The target is the general stress protein CsbD, or possibly one domain of it.

Target sequence: MAELTITKEDWERLKLKVERKYRELSEEDLAYKPGEEEELITRLMTRLKRNREYVVFTLEKGLVNIDNNRL

Starting minibinder, 93 residues long: SRLARRLMRALSRSVRAAVRRRGREDPSVDRRLLHDFLFPKLHILIARHVRRAGGLTPRVLRQALAIIPRREAAVYRAYRRMARENRRIQGLQ

This is the structural model for those sequences.
């Protein structure tokens, strides 16, 4: 069971990291509100052409190192 | 805490060593991706152990460090499965 929870405050920083690494993502691709974690994951899977496990671990990594600018 | 910093440094060293070993065994391995996959998954297992033990003592530290070599191979196999699937998905580009 995936327990990824992203607060609004954390997303503000995490979004910047994701944008920096994946320059092809649009603002619409990165639309997110707390509670929409599954929609975000599914959209990123499609846009990045990666499976769920990759996307989840990438977001989790970004959350663990939230104060670091790099994803 | 001093013990927590020692644990994190040891985890970091162990993961980097595992990544180097796996990269020598299979040069096609993306070493940065493997590191980023191994570290948090092993960290979770270590953190769970410390939590279940009620805190971090020198004895608990030794136990946590023993988890790394016991669990690394299985986590690496999970990485291999994920990477294979992603290559399949991306190989149509």
């Amino acid at each position: 069971m995936a327990e990824l929870t992203i607060t609004k405050e954390d997303w503000e920083r995490l979004k910047l990291k994701v944008e920096r690494k994946y320059r092809e993502l649009s603002e619409e691709d990165l639309a997110y509100k707390p509670g929409e974690e599954e929609e975000l994951i599914t959209r990123l899977m499609t846009r990045l052409k990666r499976n769920r496990e990759y996307v989840v671990f990438t977001l989790e990594k970004g959350l663990v190192n939230i104060d670091n600018n790099r994803l | 805490s001093r013990l927590a910093r020692r644990l994190m440094r040891a985890l970091s060293r162990s993961v980097r060593a595992a990544v180097r070993r796996r990269g020598r065994e299979d040069p096609s391995v993306d070493r940065r991706l493997l590191h980023d996959f191994l570290f948090p998954k092993l960290h979770i297992l270590i953190a769970r152990h410390v939590r279940r033990a009620g805190g971090l003592t020198p004895r608990v530290l030794r136990q946590a460090l023993a988890i790394i070599p016991r669990r690394e191979a299985a986590v690496y196999r999970a990485y291999r499965r994920m990477a294979r699937e992603n290559r399949r998905i991306q190989g149509l580009q």

The site on the target spans a polar loop, Lys49, Arg50 and Asn51, and a helical stretch where Tyr54, Val56, Phe57 and Val64 lie among the charged Glu53, Glu60 and Lys61. The binder meets it with helices 2 and 3.

All structures and binding changes here are computed predictions, unconfirmed by measurement. Each trial mutates the parent, the best design so far, and its mutations carry forward only if it improves on that parent.

Good or bad for predicted binding: M82K/Q90K?

Bad. In binder helix 3, Met82 rests against target Glu53 and Tyr54, and Gln90 against target Lys49 and Arg50. The variant cannot be placed reliably. Lysine may suit neither the aromatic ring nor the positive loop, but the two effects cannot be separated.

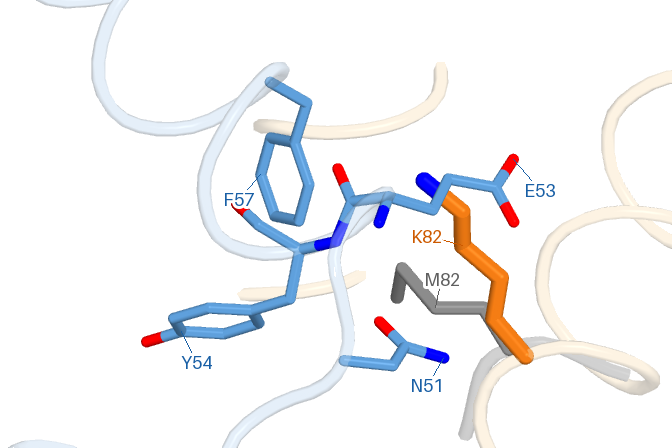
M82K overlaid on the parent's pose, with the old side chain gray, the new one orange, and target Asn51, Glu53, Tyr54 and Phe57 blue. Each close-up shows one of several predicted models, with close polar atoms joined by dashes; only those that persist from model to model count as bonds in the text.

If you try R2E, what outcome would you anticipate?

A predicted improvement, making this the parent. Neither side chain at this helix 1 position holds a target contact, and binder Gln93 loses touch with target Lys49. The contacts do not explain the gain.

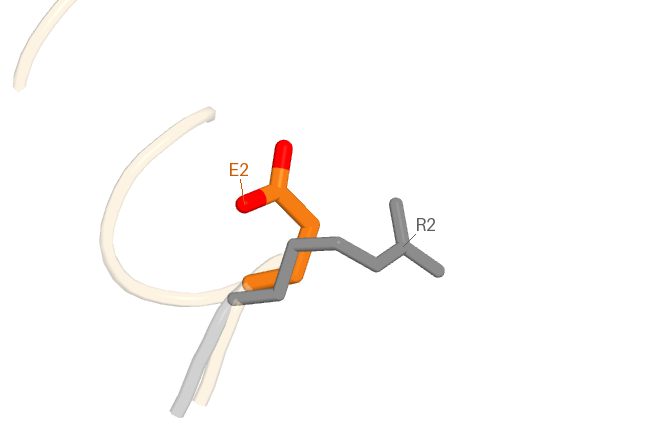
R2E, with the old binder overlaid on the new pose and no target residue close enough to draw.

With D36A, does the binder become less sticky toward the target?

Yes, it is predicted to be less sticky. Asp36 in binder helix 2 lies against target Lys61 and forms a salt bridge with it. Alanine cannot pair with that charge, which may be why the variant has no dependable pose.

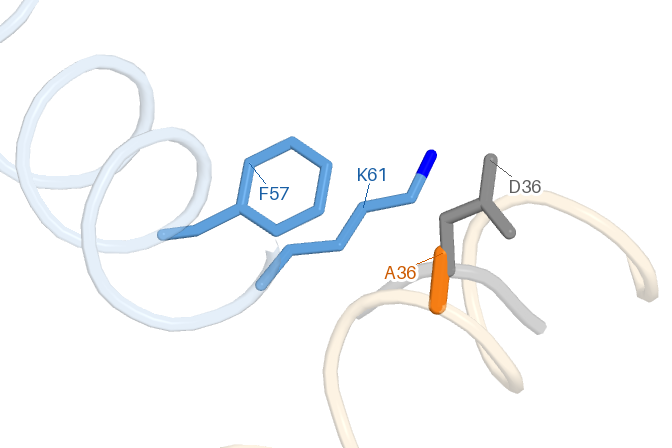
D36A with target Phe57 and Lys61.

Is H43F/A78R good or bad for predicted binding?

Good, and both mutations carry forward. In binder helix 2, Phe43 keeps the histidine's contact with target Val64 and adds Leu71, both natural partners for a nonpolar ring. In helix 3, Arg78 forms a salt bridge to target Glu53 where alanine has no lasting contact. That glutamate also gains a bridge from binder Lys41 and packing from binder Phe37. Either mutation, or both, could be responsible.

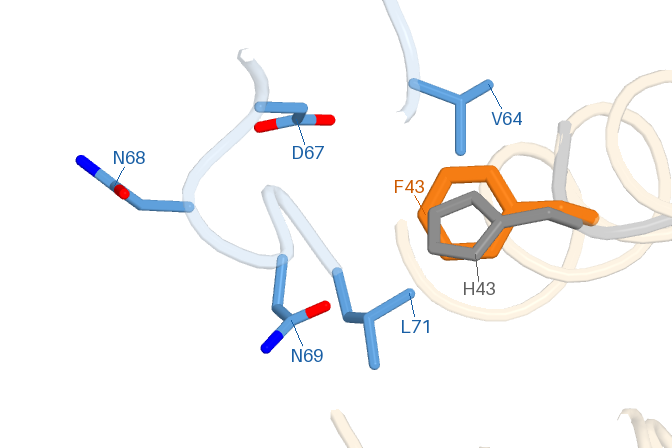
H43F with target Val64, Asp67, Asn68, Asn69 and Leu71.

What would you anticipate from D36L/F43P?

A large predicted decline, with no trustworthy pose. Leucine cannot make binder Asp36's salt bridge to target Lys61. Proline removes the ring that meets target Val64 and Leu71 and, lacking a backbone amide hydrogen, may also disrupt helix 2.

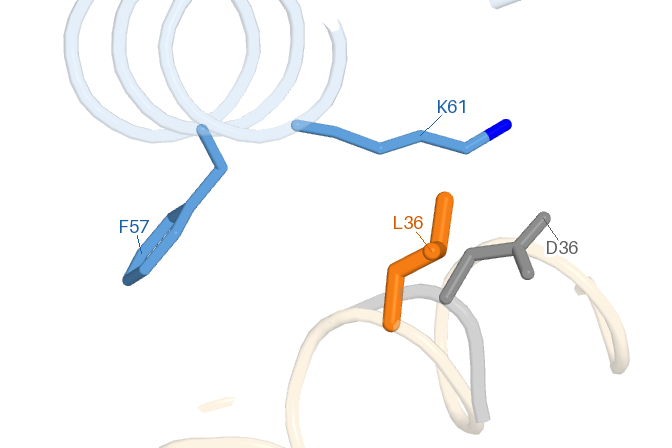
D36L with target Phe57 and Lys61.

Does P40V/E72I make the binder less sticky?

No, it is predicted to be far stickier and becomes the parent. In binder helix 2, Val40 keeps the proline's contacts with target Glu60 and Lys61 and adds Phe57. Binder Asp36 also reaches that ring, and binder Glu85 and Asn86 gain hydrogen bonds to target Asn51, although binder Val50 leaves target Leu71. Replacing proline plausibly lets the helix seat better. Position 72 in helix 3 has no stable target contact before or after, but may still contribute.

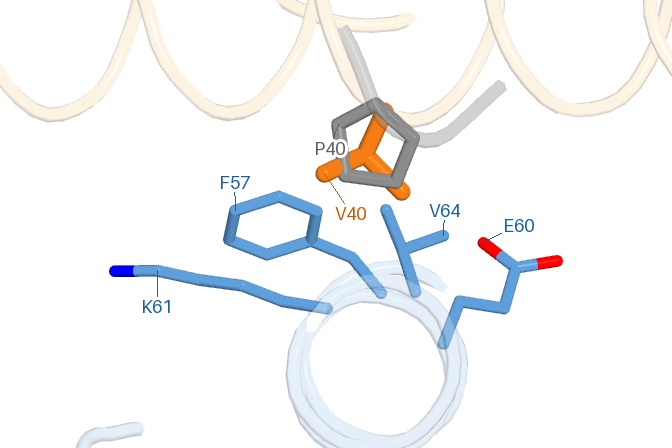
P40V with target Phe57, Glu60, Lys61 and Val64.

Good or bad for predicted binding: D36N/N86K?

Very bad. Binder Asn36 loses the salt bridge and only grazes target Phe57 and Lys61. In helix 3, binder Asn86 touches target Arg50 and hydrogen bonds to Asn51, including its backbone; lysine trades all this for contact with target Tyr54. Binder Phe37 and Lys41 also let go of target Glu53. Two polar anchors seem to fail together.

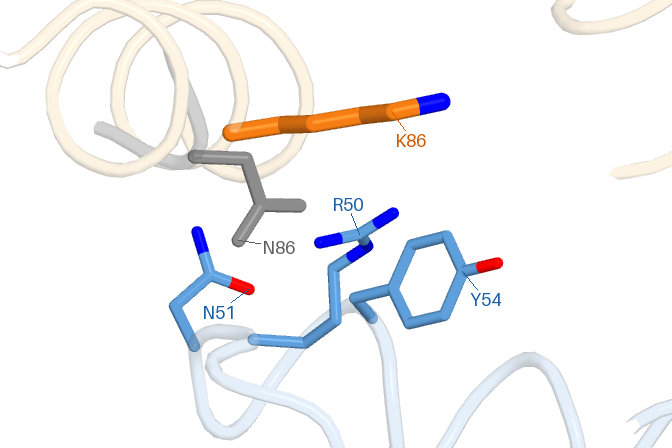
N86K with target Arg50, Asn51 and Tyr54.

If you try V40R/E85Q, what should happen to binding?

A steep predicted decline, and the pose shifts. Binder Arg40 keeps target Phe57 but loses Glu60 and Lys61, while Gln85 in helix 3 drops the glutamate's hydrogen bond to target Asn51. Binder Lys41 loses its bridges to target Glu53 and Glu60, and binder Phe43 leaves target Val64. Arginine may be too long for the valine's space, though it is not tested alone.

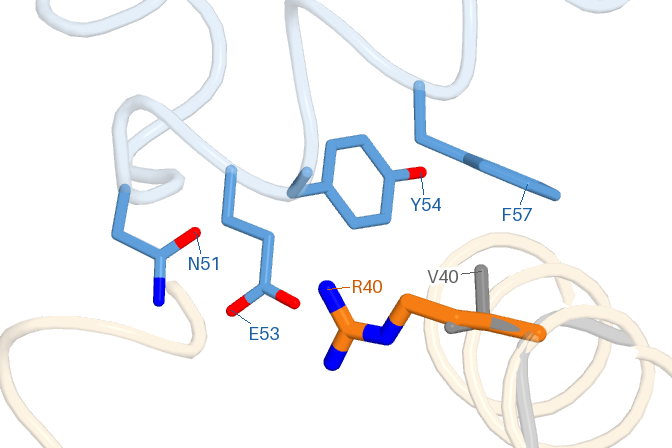
V40R, with the old binder overlaid on the new pose, and target Asn51, Glu53, Tyr54 and Phe57.

With R78H/Q90E, is the binder less sticky?

Yes, according to the prediction. Binder Glu90 turns the glutamine's packing against target Arg50 into a salt bridge, but His78 merely touches target Glu53, which loses its bridges from binder Arg78 and Lys41. Binder Glu85 gives up its hydrogen bond and sits near that same negative charge. These costs appear to outweigh the new pairing.

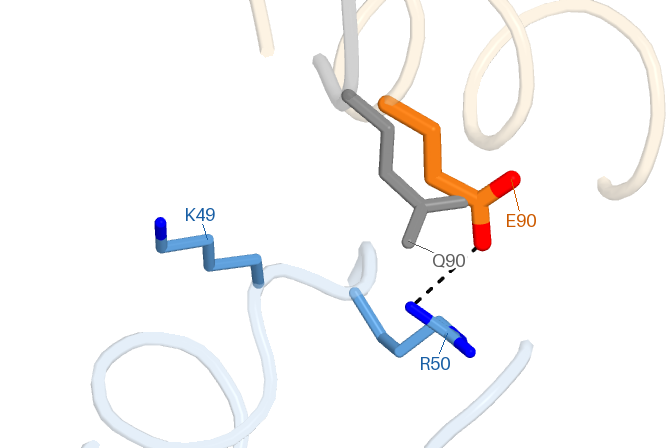
Q90E with target Lys49 and Arg50.

Is S14A/R78A good or bad for predicted binding?

Bad. Position 14 in binder helix 1 has no regular target partner either way. Without binder Arg78, target Glu53 again loses its salt bridges and its contact with binder Phe37, and lies close to binder Glu85. The repetition suggests that arginine organizes this cluster and offsets the neighboring acids.

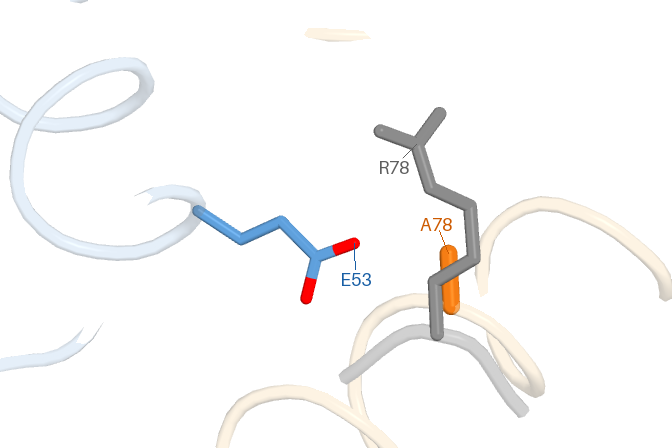
R78A with target Glu53.

What outcome would you expect from M82R?

A large predicted decline. Binder Met82 lies against target Glu53 and Tyr54 and makes a backbone hydrogen bond to Asn51; arginine retains only the Glu53 contact. Binder Leu33 and Asp36 lose packing too, and a new bridge from binder Arg51 to target Asp67 does not compensate. Despite the nearby acid, this spot seems to prefer a nonpolar chain.

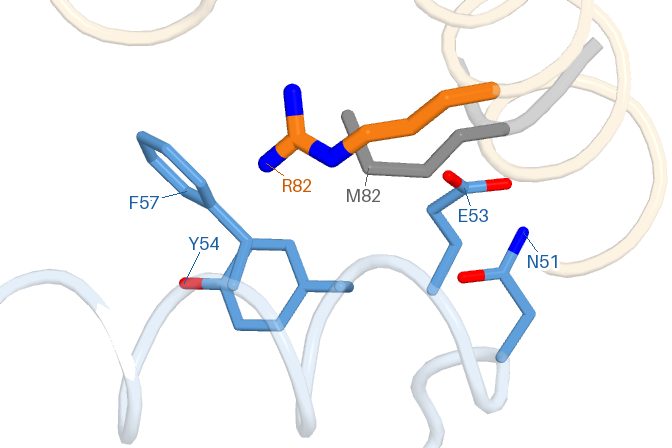
M82R with target Asn51, Glu53, Tyr54 and Phe57.

Does D36W/R48V leave the binder less sticky?

Yes, weaker binding is predicted. Binder Trp36 still meets target Phe57 and Lys61 but cannot form the salt bridge. Position 48 in helix 2 has no persistent target contact in either form, so the missing charge at 36 is the likelier cause.

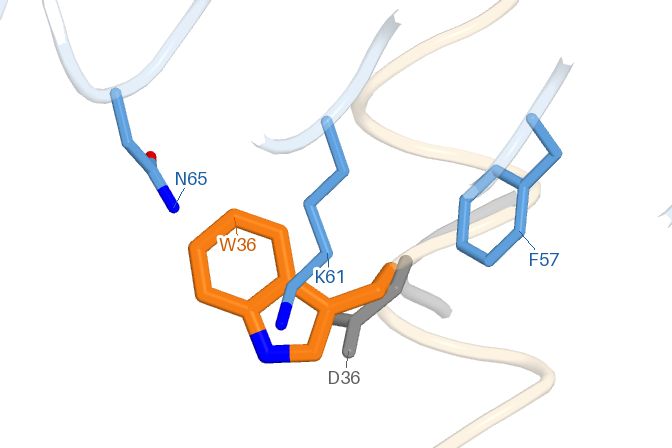
D36W with target Phe57, Lys61 and Asn65.

Good or bad for predicted binding: D36I/R81Q?

Bad. Binder Ile36 likewise keeps the packing against target Phe57 and Lys61 without the bridge, while neither residue at helix 3 position 81 engages the target. Nonpolar contact again seems a poor substitute for the charge pair.

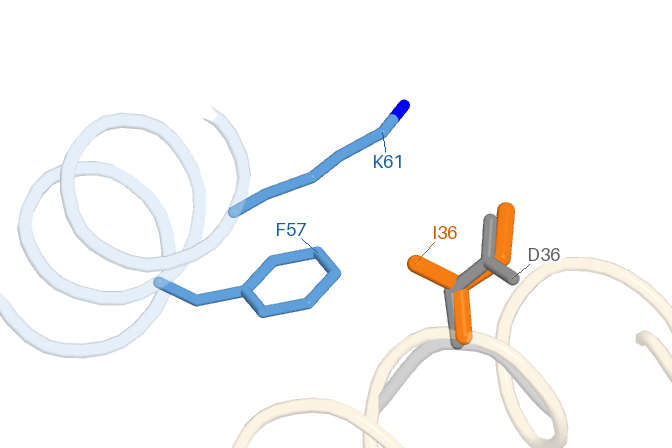
D36I with target Phe57 and Lys61.

If you try D36E/M82N, what would you anticipate?

A sharp predicted decline. Binder Glu36 preserves the aspartate's contacts, including the bridge. Binder Asn82 hydrogen bonds to target Asn51 and touches Glu53 but loses Tyr54, and a new hydrogen bond from binder Gln90 to target Arg50 brings no rescue. Losing the tyrosine echoes M82R, although the longer acid at 36 may also cost something.

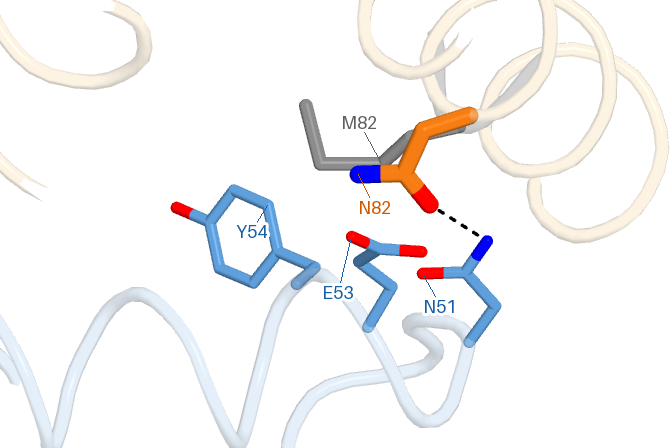
M82N with target Asn51, Glu53 and Tyr54.

With F43Y/R48L, does the binder become less sticky?

No, it is predicted to be about equally sticky, so the parent stays. Binder Tyr43 keeps target Val64 and, along with binder Val50, gains target Leu71. Leu48, like the arginine it replaces, holds no target contact. Either ring seems acceptable at 43.

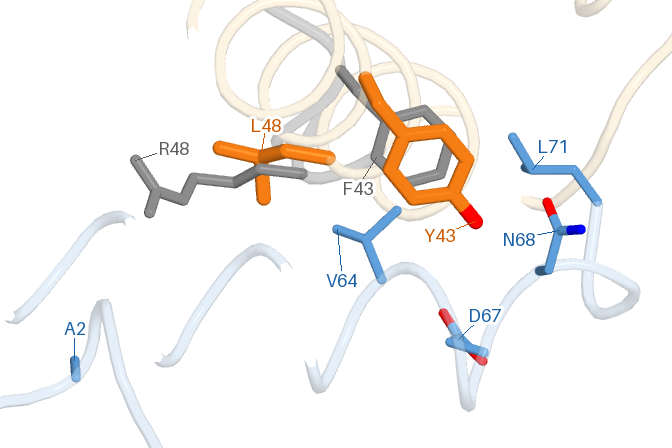
F43Y/R48L with target Ala2, Val64, Asp67, Asn68 and Leu71.

Is V29I/R84E good or bad for predicted binding?

Neither good nor bad. Binder position 29 lies in a loop and 84 in helix 3. Neither consistently touches the target before or after, which fits the outcome.

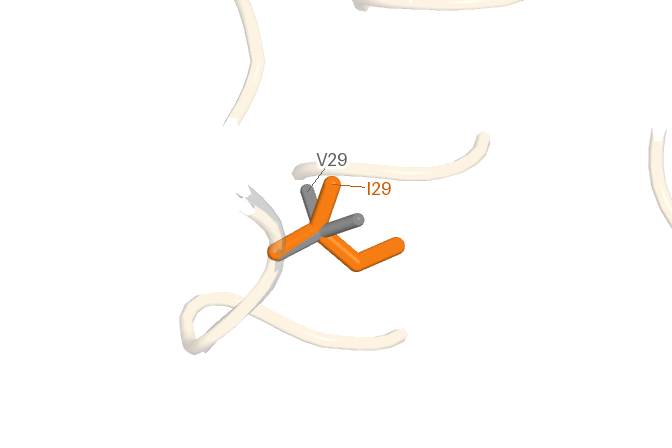
V29I, with no target residue close enough to draw.

What would you anticipate from R84E alone?

Essentially no predicted change. Neither arginine nor glutamate engages the target here, so this charge reversal appears tolerated and is unlikely to mask an effect of V29I.

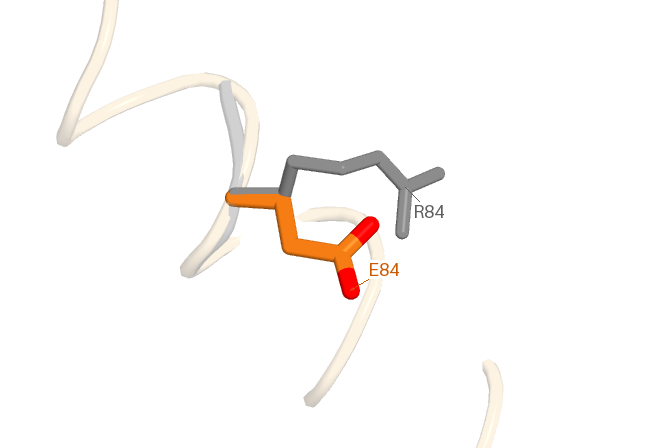
R84E, with no target residue close enough to draw.

Does E85R make the binder less sticky?

Yes, in the prediction. Binder Glu85 hydrogen bonds to target Asn51, whereas arginine only brushes it, and neighboring binder Asn86 loses a hydrogen bond there too. Arginine's side chain is a donor, and this position probably needs an acceptor.

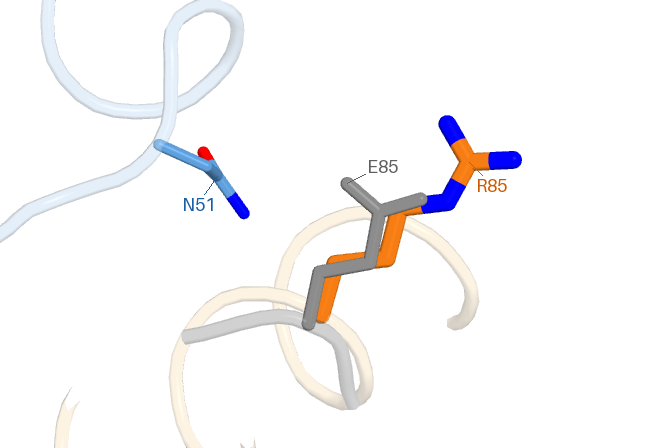
E85R with target Asn51.

The best design overall carries R2E/P40V/H43F/E72I/A78R. It is predicted to bind far better than the start, and its interface is modelled with confidence.

Final sequence: SELARRLMRALSRSVRAAVRRRGREDPSVDRRLLHDFLFVKLFILIARHVRRAGGLTPRVLRQALAIIPRRIAAVYRRYRRMARENRRIQGLQ

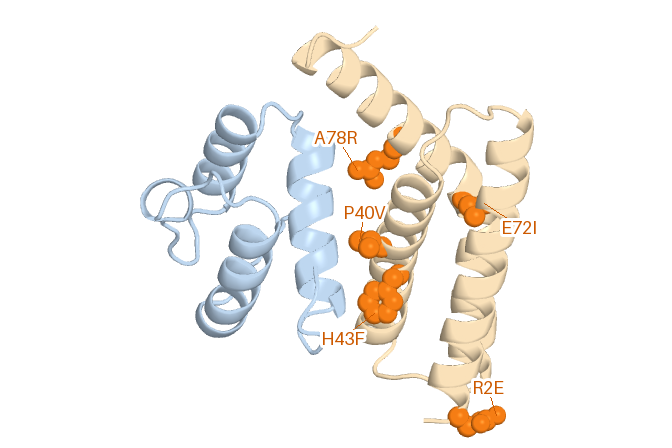
The final complex, with the target pale blue, the binder pale orange, and side chains that differ from the start as orange spheres.

What does this target want from a binder?

Along binder helix 2, the predictions favor nonpolar side chains: Leu33, Phe37 and a compact Val40 around target Phe57, with Ile44 and phenylalanine or tyrosine at 43 against target Val64. They also favor complementary charges, with binder Asp36 pairing with target Lys61, binder Lys41 with target Glu53 and Glu60, and binder Arg78 with target Glu53. On helix 3, they prefer Met82 against target Tyr54, and Glu85 and Asn86 hydrogen bonding to target Asn51, while binder Ile89 and Gln90 rest along the target loop.

Single mutations argue most clearly against removing the acid at binder position 36 or placing arginine at 82 or 85. Paired mutations also caution against proline at 40 or 43, long positive side chains at 40 or 86, and losing Arg78. In these predictions, a new contact elsewhere does not repay the loss of one of these anchors.